The starting design was a helical minibinder of 92 residues, set against glycine cleavage system H protein from Paenibacillaceae. All structures and binding outcomes described here were computed, and none was measured.

Target sequence: MEIVQEYKYSEGHIWVRIDGNRATIGLTDFAQEEFGIIVFIELPEVGEKLTAGEPLGSMESVKTVTELYAPLSGQVLDINRELGSNPGLINMSPYHKGWILTMALEDPSELDGLWDAARYEQTYAHE

Starting binder sequence: PPPLTPEEQEAVLDYRVRLQFESIALRAKIRELKKKEERSEEEEALIAEYRRAIEERRLLMIAVIKTARARGFEQQKFTPEKAERYAAAKAQ

This is the structural model for those sequences.
Amino acid sequence: MEIVQEYKYSEGHIWVRIDGNRATIGLTDFAQEEFGIIVFIELPEVGEKLTAGEPLGSMESVKTVTELYAPLSGQVLDINRELGSNPGLINMSPYHKGWILTMALEDPSELDGLWDAARYEQTYAHE
Amino acid sequence: PPPLTPEEQEAVLDYRVRLQFESIALRAKIRELKKKEERSEEEEALIAEYRRAIEERRLLMIAVIKTARARGFEQQKFTPEKAERYAAAKAQ
């Protein structure tokens, strides 16, 4: 399992990179491996308000369809528009080119509910 | 069962795309309702109804994927044709 030690993680397989009062999110390497080749992703709109724990969009792979859950509450600042035509970037480069969106944080205290890399790895890679 | 014909494969892809965009439209309705700071019990019930409809479509898409795979069809990679179809539908 490839992991970025500096990132935070949700139980729903979303990595989070914090940059001041902003966050960038994407899908973990573990999750893209489990889901298979991603063929479609539904993204929220720029300006949309996300609520932690609620769906932000959906993703279809060759194997399944799943909802993506917001890891934090806040307003969408930008989306990765390359994913509209090339969702496979999530498979090829989950922590870099496969980023999904950036958002402004509404409630920084929600960061306390995210997992560090060790907890995420222990939960999903260790069985 | 025999493999899906090219026409059947296209129909499967069309149906999956349609279900996805119906789900997108339902999420847009939820988003519009959630712009209000206070919502009536009826409005909360509508949100729940739309969530259920989205889940029903997700399960249908999974069933279609599973059925198609059993008949030898699995989209293995992103294609320019599919990208164009999703982009055009999303622009609607």

The binder lay across the target's strands and neighbouring loops. From its first helix, Arg16, Arg27, Arg31 and Lys34 formed salt bridges with target glutamates, while Gln20 and Ile24 rested on target Phe40. Its second helix brought Arg51 against target Pro55, and Arg58, Met61, Ile62 and Ile65 against the target strand from Lys63 to Val65. Its third helix touched target Val39, Phe40 and the stretch from Ser85 to Pro87.

## Variant 1: positions 16 and 69

With tyrosine in place of Arg16 and serine in place of Arg69, predicted affinity increased greatly over the starting design. Tyr16 offered target Glu60 a hydrogen bond instead of a salt bridge. Arg69 had only grazed target Val62 and Lys63, and the serine made no lasting contact. The binder also shifted, bringing its Gln20 against target Glu60 and its Pro80 against target Phe40. Neither replacement could be credited alone, and both were carried forward in what became the current lead.

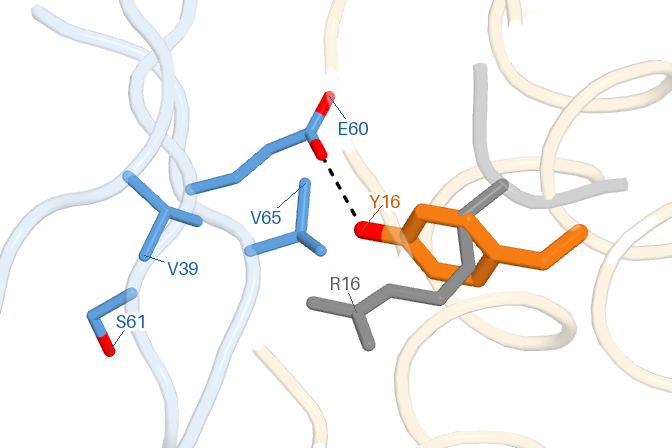
Tyrosine in place of Arg16 near target Glu60, with the old side chain gray, the new one orange and target residues blue. In every panel, a dashed line is a polar contact in that particular model; the text follows the consensus of the predictions, so the two can differ.

## Variant 2: positions 16 and 58

Asparagine in place of Tyr16, together with tyrosine in place of Arg58, was predicted to diminish binding sharply. In the current lead, Tyr16 hydrogen-bonded to target Glu60, and Arg58 to the backbone of target Val65. Both bonds may have suffered, but the variant could not be placed reliably on the target.

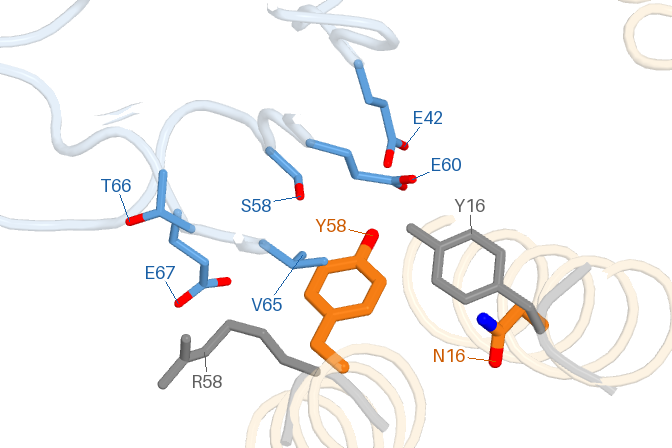
Asparagine in place of Tyr16 and tyrosine in place of Arg58, overlaid on the earlier pose near target Glu60 and Val65.

## Variant 3: position 37

Glutamine in place of Glu37 left predicted affinity essentially unchanged. Neither side chain engaged the target steadily from this binder loop. Some contacts changed elsewhere, including a new salt bridge from binder Lys82 to target Glu60, but the replacement was not kept.

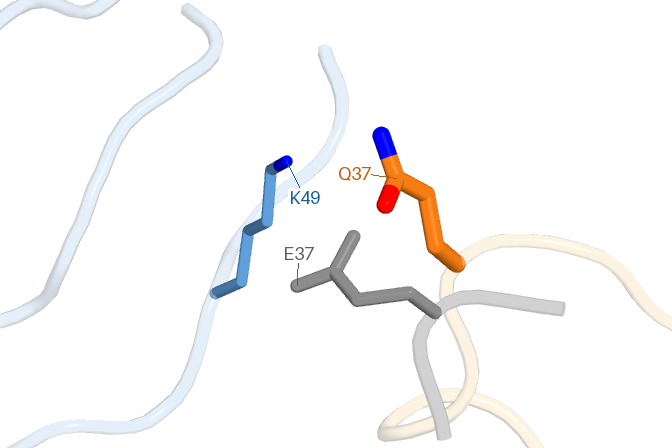
Glutamine in place of Glu37, shown with target Lys49.

## Variant 4: positions 62 and 78

Predicted affinity decreased steeply with tryptophan in place of Ile62 and lysine in place of Phe78, and no dependable binding arrangement emerged. Ile62 had fitted against target Thr64 and Val65, whereas Phe78 had only brushed the target. Crowding by the bulky tryptophan was a plausible cause, although the lysine could also have contributed.

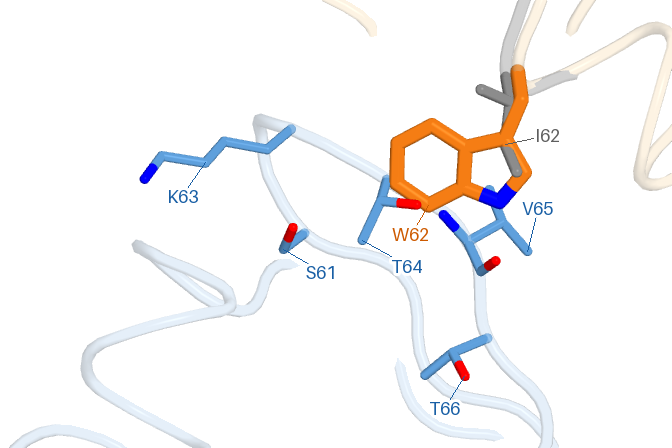
Tryptophan in place of Ile62, overlaid on the earlier pose beside target Thr64 and Val65.

## Variant 5: positions 31 and 61

Phenylalanine in place of Arg31 and tryptophan in place of Met61 were predicted to diminish binding greatly. Arg31 had formed a salt bridge with target Glu48, and Met61 had leaned on target Val65. The variant's position was uncertain, so lost charge and added bulk both remained possible explanations.

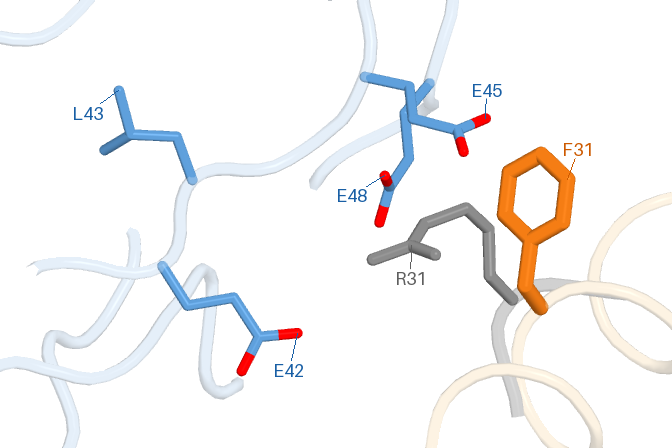
Phenylalanine in place of Arg31, superimposed on the earlier pose near target Glu45 and Glu48.

## Variant 6: position 51

With asparagine in place of Arg51, predicted affinity decreased sharply. The arginine had reached from the second helix to pair with target Glu54, and with the shorter, neutral amide the complex could not be modelled with confidence. This single replacement suggested that the salt bridge was an important anchor.

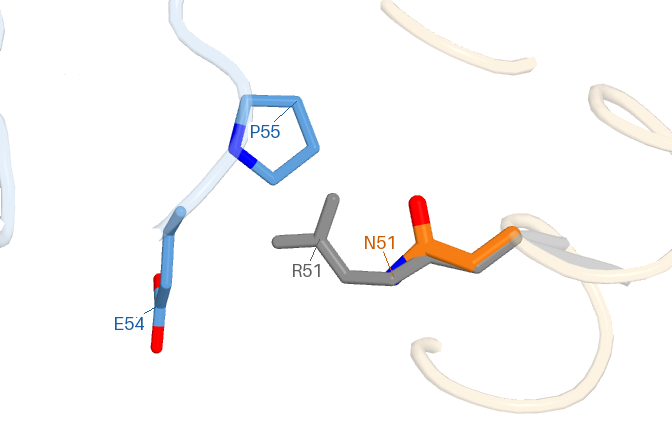
Asparagine in place of Arg51, overlaid on the earlier pose beside target Glu54 and Pro55.

## Variant 7: positions 24 and 62

Valine in place of Ile24, combined with lysine in place of Ile62, greatly decreased predicted affinity. The smaller valine still touched target Glu42 but no longer reached target Phe40. The lysine kept contact with target Val65 and lost target Thr64. Poorer packing on either helix could have accounted for the decline.

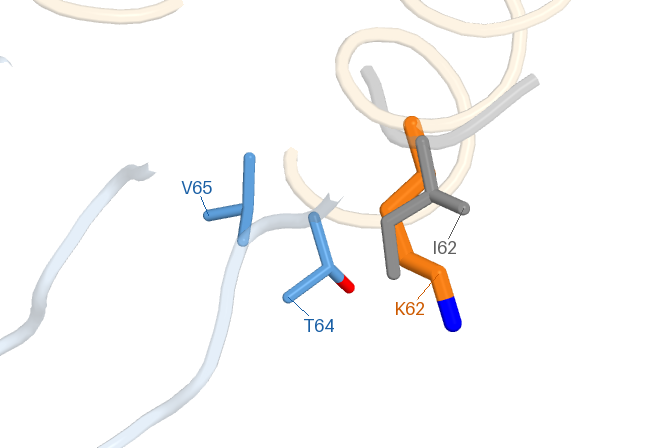
Lysine in place of Ile62, beside target Thr64 and Val65.

## Variant 8: position 20

Arginine in place of Gln20 was predicted to boost binding. The glutamine had hydrogen-bonded to target Glu60, whereas the arginine formed a salt bridge with it and also lay against target Phe40. A long side chain with a positive tip appeared well suited to this aromatic ring beside a carboxylate. Elsewhere, binder Gln75 gained a hydrogen bond to the backbone of target Ser61. This variant became the current lead.

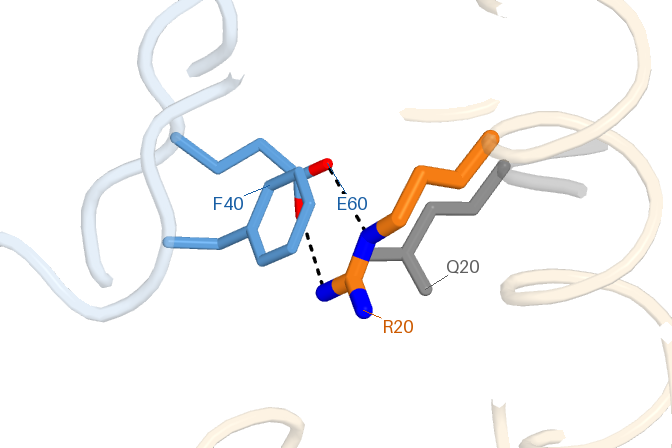
Arginine in place of Gln20, with target Phe40 and Glu60.

## Variant 9: positions 24 and 27

Predicted affinity decreased greatly with tyrosine in place of Ile24 and asparagine in place of Arg27. The tyrosine preserved contact with target Phe40 and Glu42. Arg27, however, had formed salt bridges with target Glu42 and Glu67, and the asparagine scarcely reached the former. Those lost bridges seemed the likelier cause, though the replacements were not tested separately.

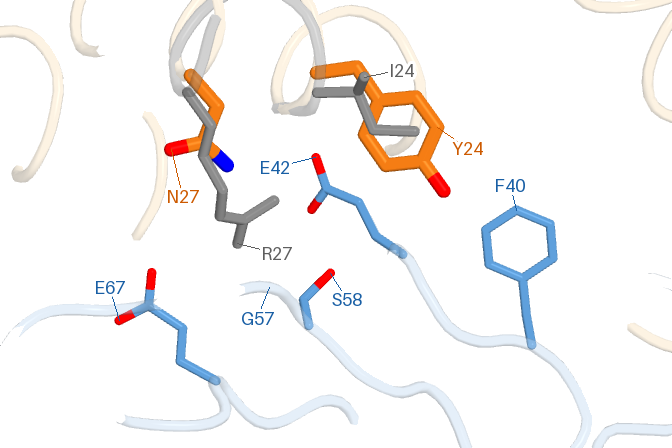
Tyrosine in place of Ile24 and asparagine in place of Arg27, with target Phe40, Glu42 and Glu67.

## Variant 10: positions 60 and 75

With alanine in place of Leu60 and isoleucine in place of Gln75, predicted affinity increased. Binder position 60 had no stable contact before or after. Gln75 had touched target Val39 and bonded to the backbone of target Ser61. The isoleucine did neither, but binder Gln76 took over the backbone bond. Binder Glu55 also came close to the like-charged target Glu67. These contacts did not readily explain the gain, but the variant became the current lead.

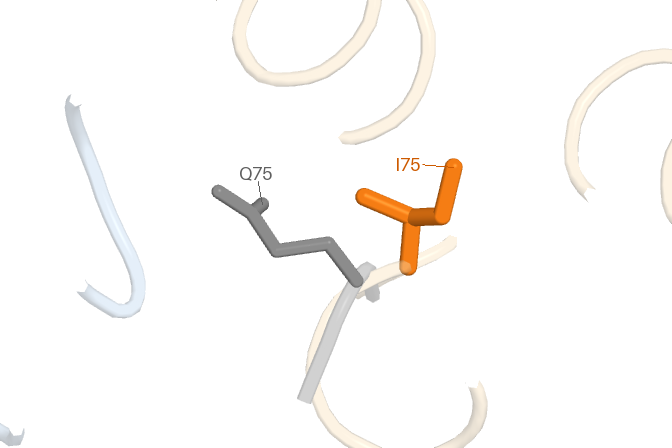
Isoleucine in place of Gln75, with the old binder laid onto the new pose and no target residue near enough to draw.

## Variant 11: positions 65 and 76

Glutamine in place of Ile65 and phenylalanine in place of Gln76 were predicted to diminish binding severely. Position 65 traded packing against target Lys63 and Thr64 for hydrogen bonds to the target backbone. Phe76 still touched target Val39 and Val62, but its ring could not supply the hydrogen bond to target Ser61. The new polar contacts apparently did not repay these losses.

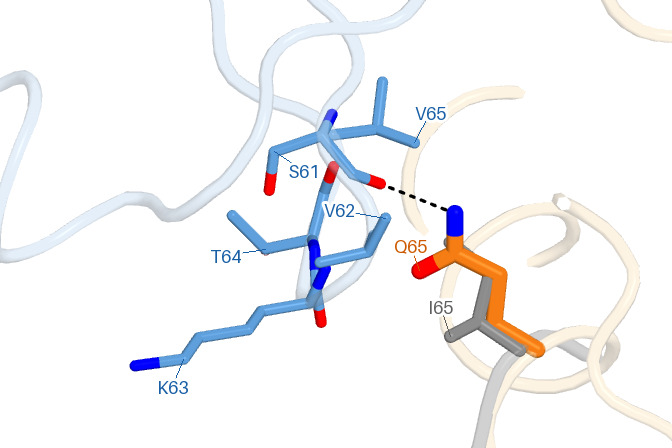
Glutamine in place of Ile65, alongside target Ser61 through Val65.

## Variant 12: position 20

Methionine in place of Arg20 sharply decreased predicted affinity. Though long and flexible, the neutral methionine hardly met target Glu60 and did not retain the contact with target Phe40. Binder Ile65 also lost its packing against the target, suggesting that the arginine helped to seat the wider interface.

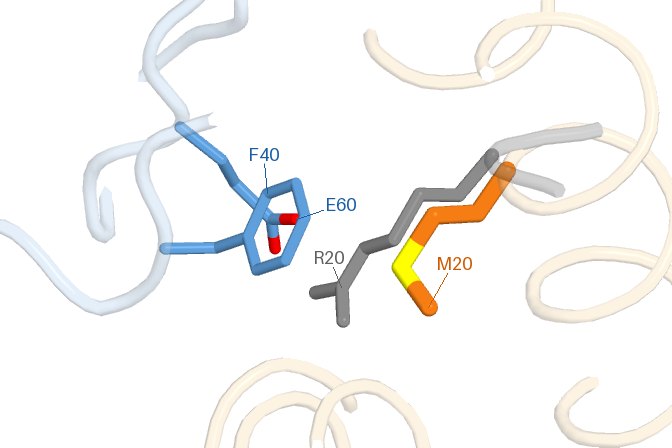
Methionine in place of Arg20, with target Phe40 and Glu60.

## Variant 13: position 16

Predicted affinity held roughly steady with histidine in place of Tyr16. The smaller ring no longer packed against target Glu60 but kept the hydrogen bond to it, which may have been the more useful interaction. The current lead retained tyrosine.

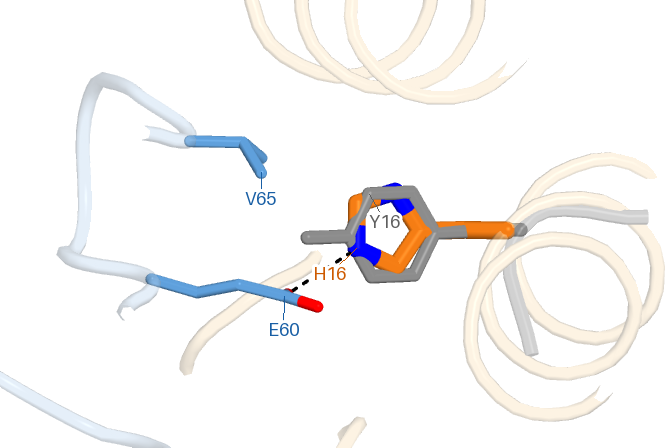
Histidine in place of Tyr16, near target Glu60 and Val65.

## Variant 14: position 20

Alanine in place of Arg20 was predicted to diminish binding greatly, and it left the binder's placement in doubt. A methyl group could supply no charge for target Glu60 and presumably fell short of target Phe40.

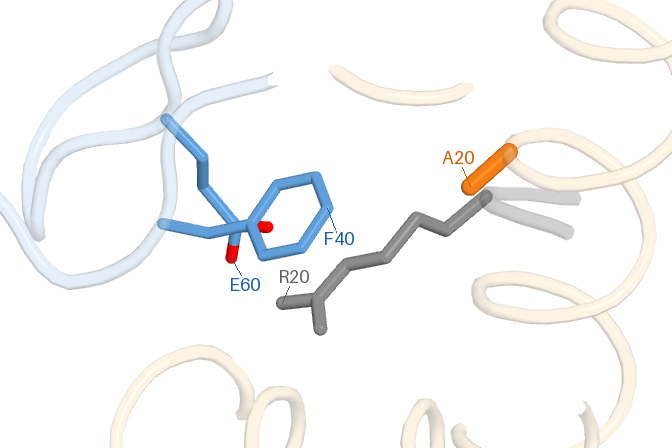
Alanine in place of Arg20, with target Phe40 and Glu60.

## Variant 15: position 20

With glutamine back in place of Arg20, predicted affinity decreased, though less than with methionine or alanine. Here glutamine lay against both target Phe40 and Glu60, as arginine had, but made a hydrogen bond instead of the salt bridge. The comparison suggested that a polar tip was useful and a positive one better still.

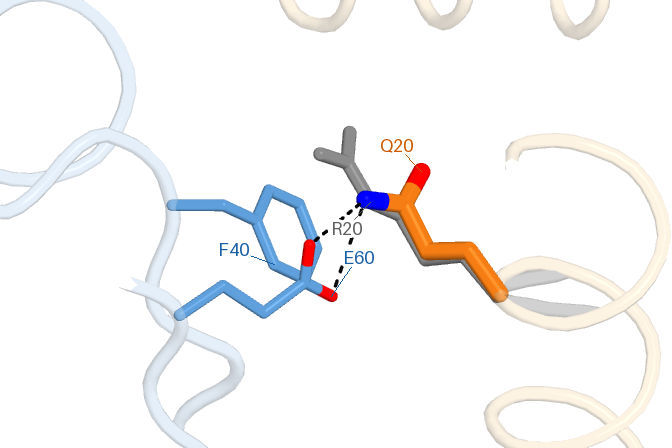
Glutamine in place of Arg20, with target Phe40 and Glu60.

## Variant 16: positions 62 and 76

Serine in place of Ile62 and asparagine in place of Gln76 decreased predicted affinity. The asparagine reproduced the glutamine's contacts, while the serine exchanged packing for hydrogen bonds to target Thr64 and the backbone of target Val65. This pointed to the loss of hydrophobic contact at binder position 62, without isolating it.

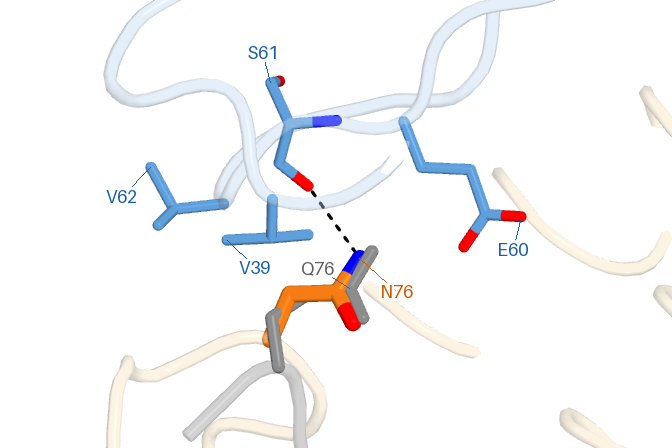
Asparagine in place of Gln76, near target Val39, Ser61 and Val62.

## Variant 17: positions 20 and 31

Phenylalanine in place of Arg20, with lysine in place of Arg31, was predicted to diminish binding steeply, and no trustworthy pose resulted. Phenylalanine could not form the salt bridge to target Glu60. Lysine kept a positive charge but may have been less able than arginine to span target Glu45 and Glu48. Their separate effects remained unknown.

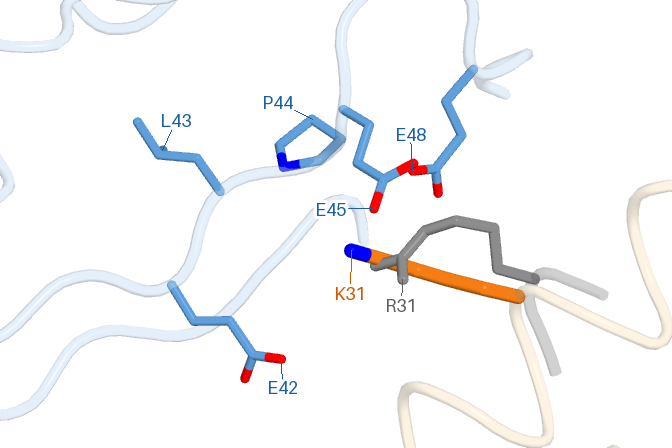
Lysine in place of Arg31, near target Glu45 and Glu48.

## The resulting design

The best design overall was variant 10, whose predicted affinity was far above that of the starting design and whose interface was modelled with confidence. It carried tyrosine in place of Arg16, arginine in place of Gln20, alanine in place of Leu60, serine in place of Arg69 and isoleucine in place of Gln75.

Final binder sequence: PPPLTPEEQEAVLDYYVRLRFESIALRAKIRELKKKEERSEEEEALIAEYRRAIEERRLAMIAVIKTASARGFEIQKFTPEKAERYAAAKAQ

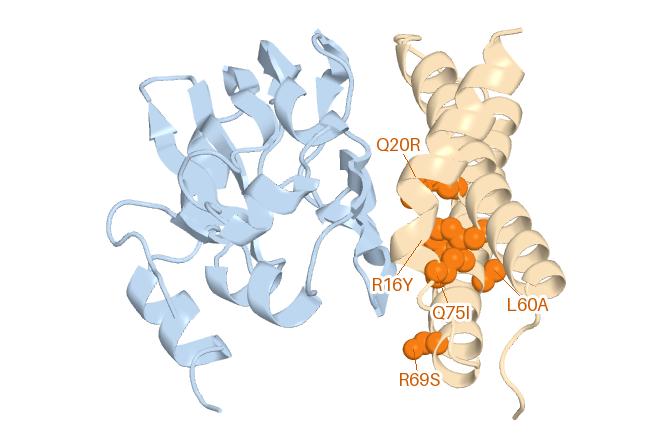
The whole final complex, with the target pale blue, the binder pale orange and the side chains that differ from the start as orange spheres.

Against this acidic surface, the predictions favored long, positive binder side chains. The clearest cases were Arg20, meeting target Phe40 and Glu60, and Arg51, paired with target Glu54. Double replacements gave less direct support to Arg27, facing target Glu42 and Glu67, and Arg31, facing target Glu45 and Glu48. Binder position 16 did not need a charge, and tyrosine or histidine served about equally as a hydrogen-bond partner for target Glu60.

The favored designs also kept medium-sized hydrophobic side chains, with Ile24 on target Phe40 and with Met61, Ile62 and Ile65 along the target strand from Lys63 to Val65. Binder Arg58 and Gln76 added hydrogen bonds to the target backbone. The predictions argued against removing the anchoring arginines and, on the evidence of double replacements only, against putting bulky rings, smaller side chains or polar groups at the hydrophobic positions, even where new hydrogen bonds formed.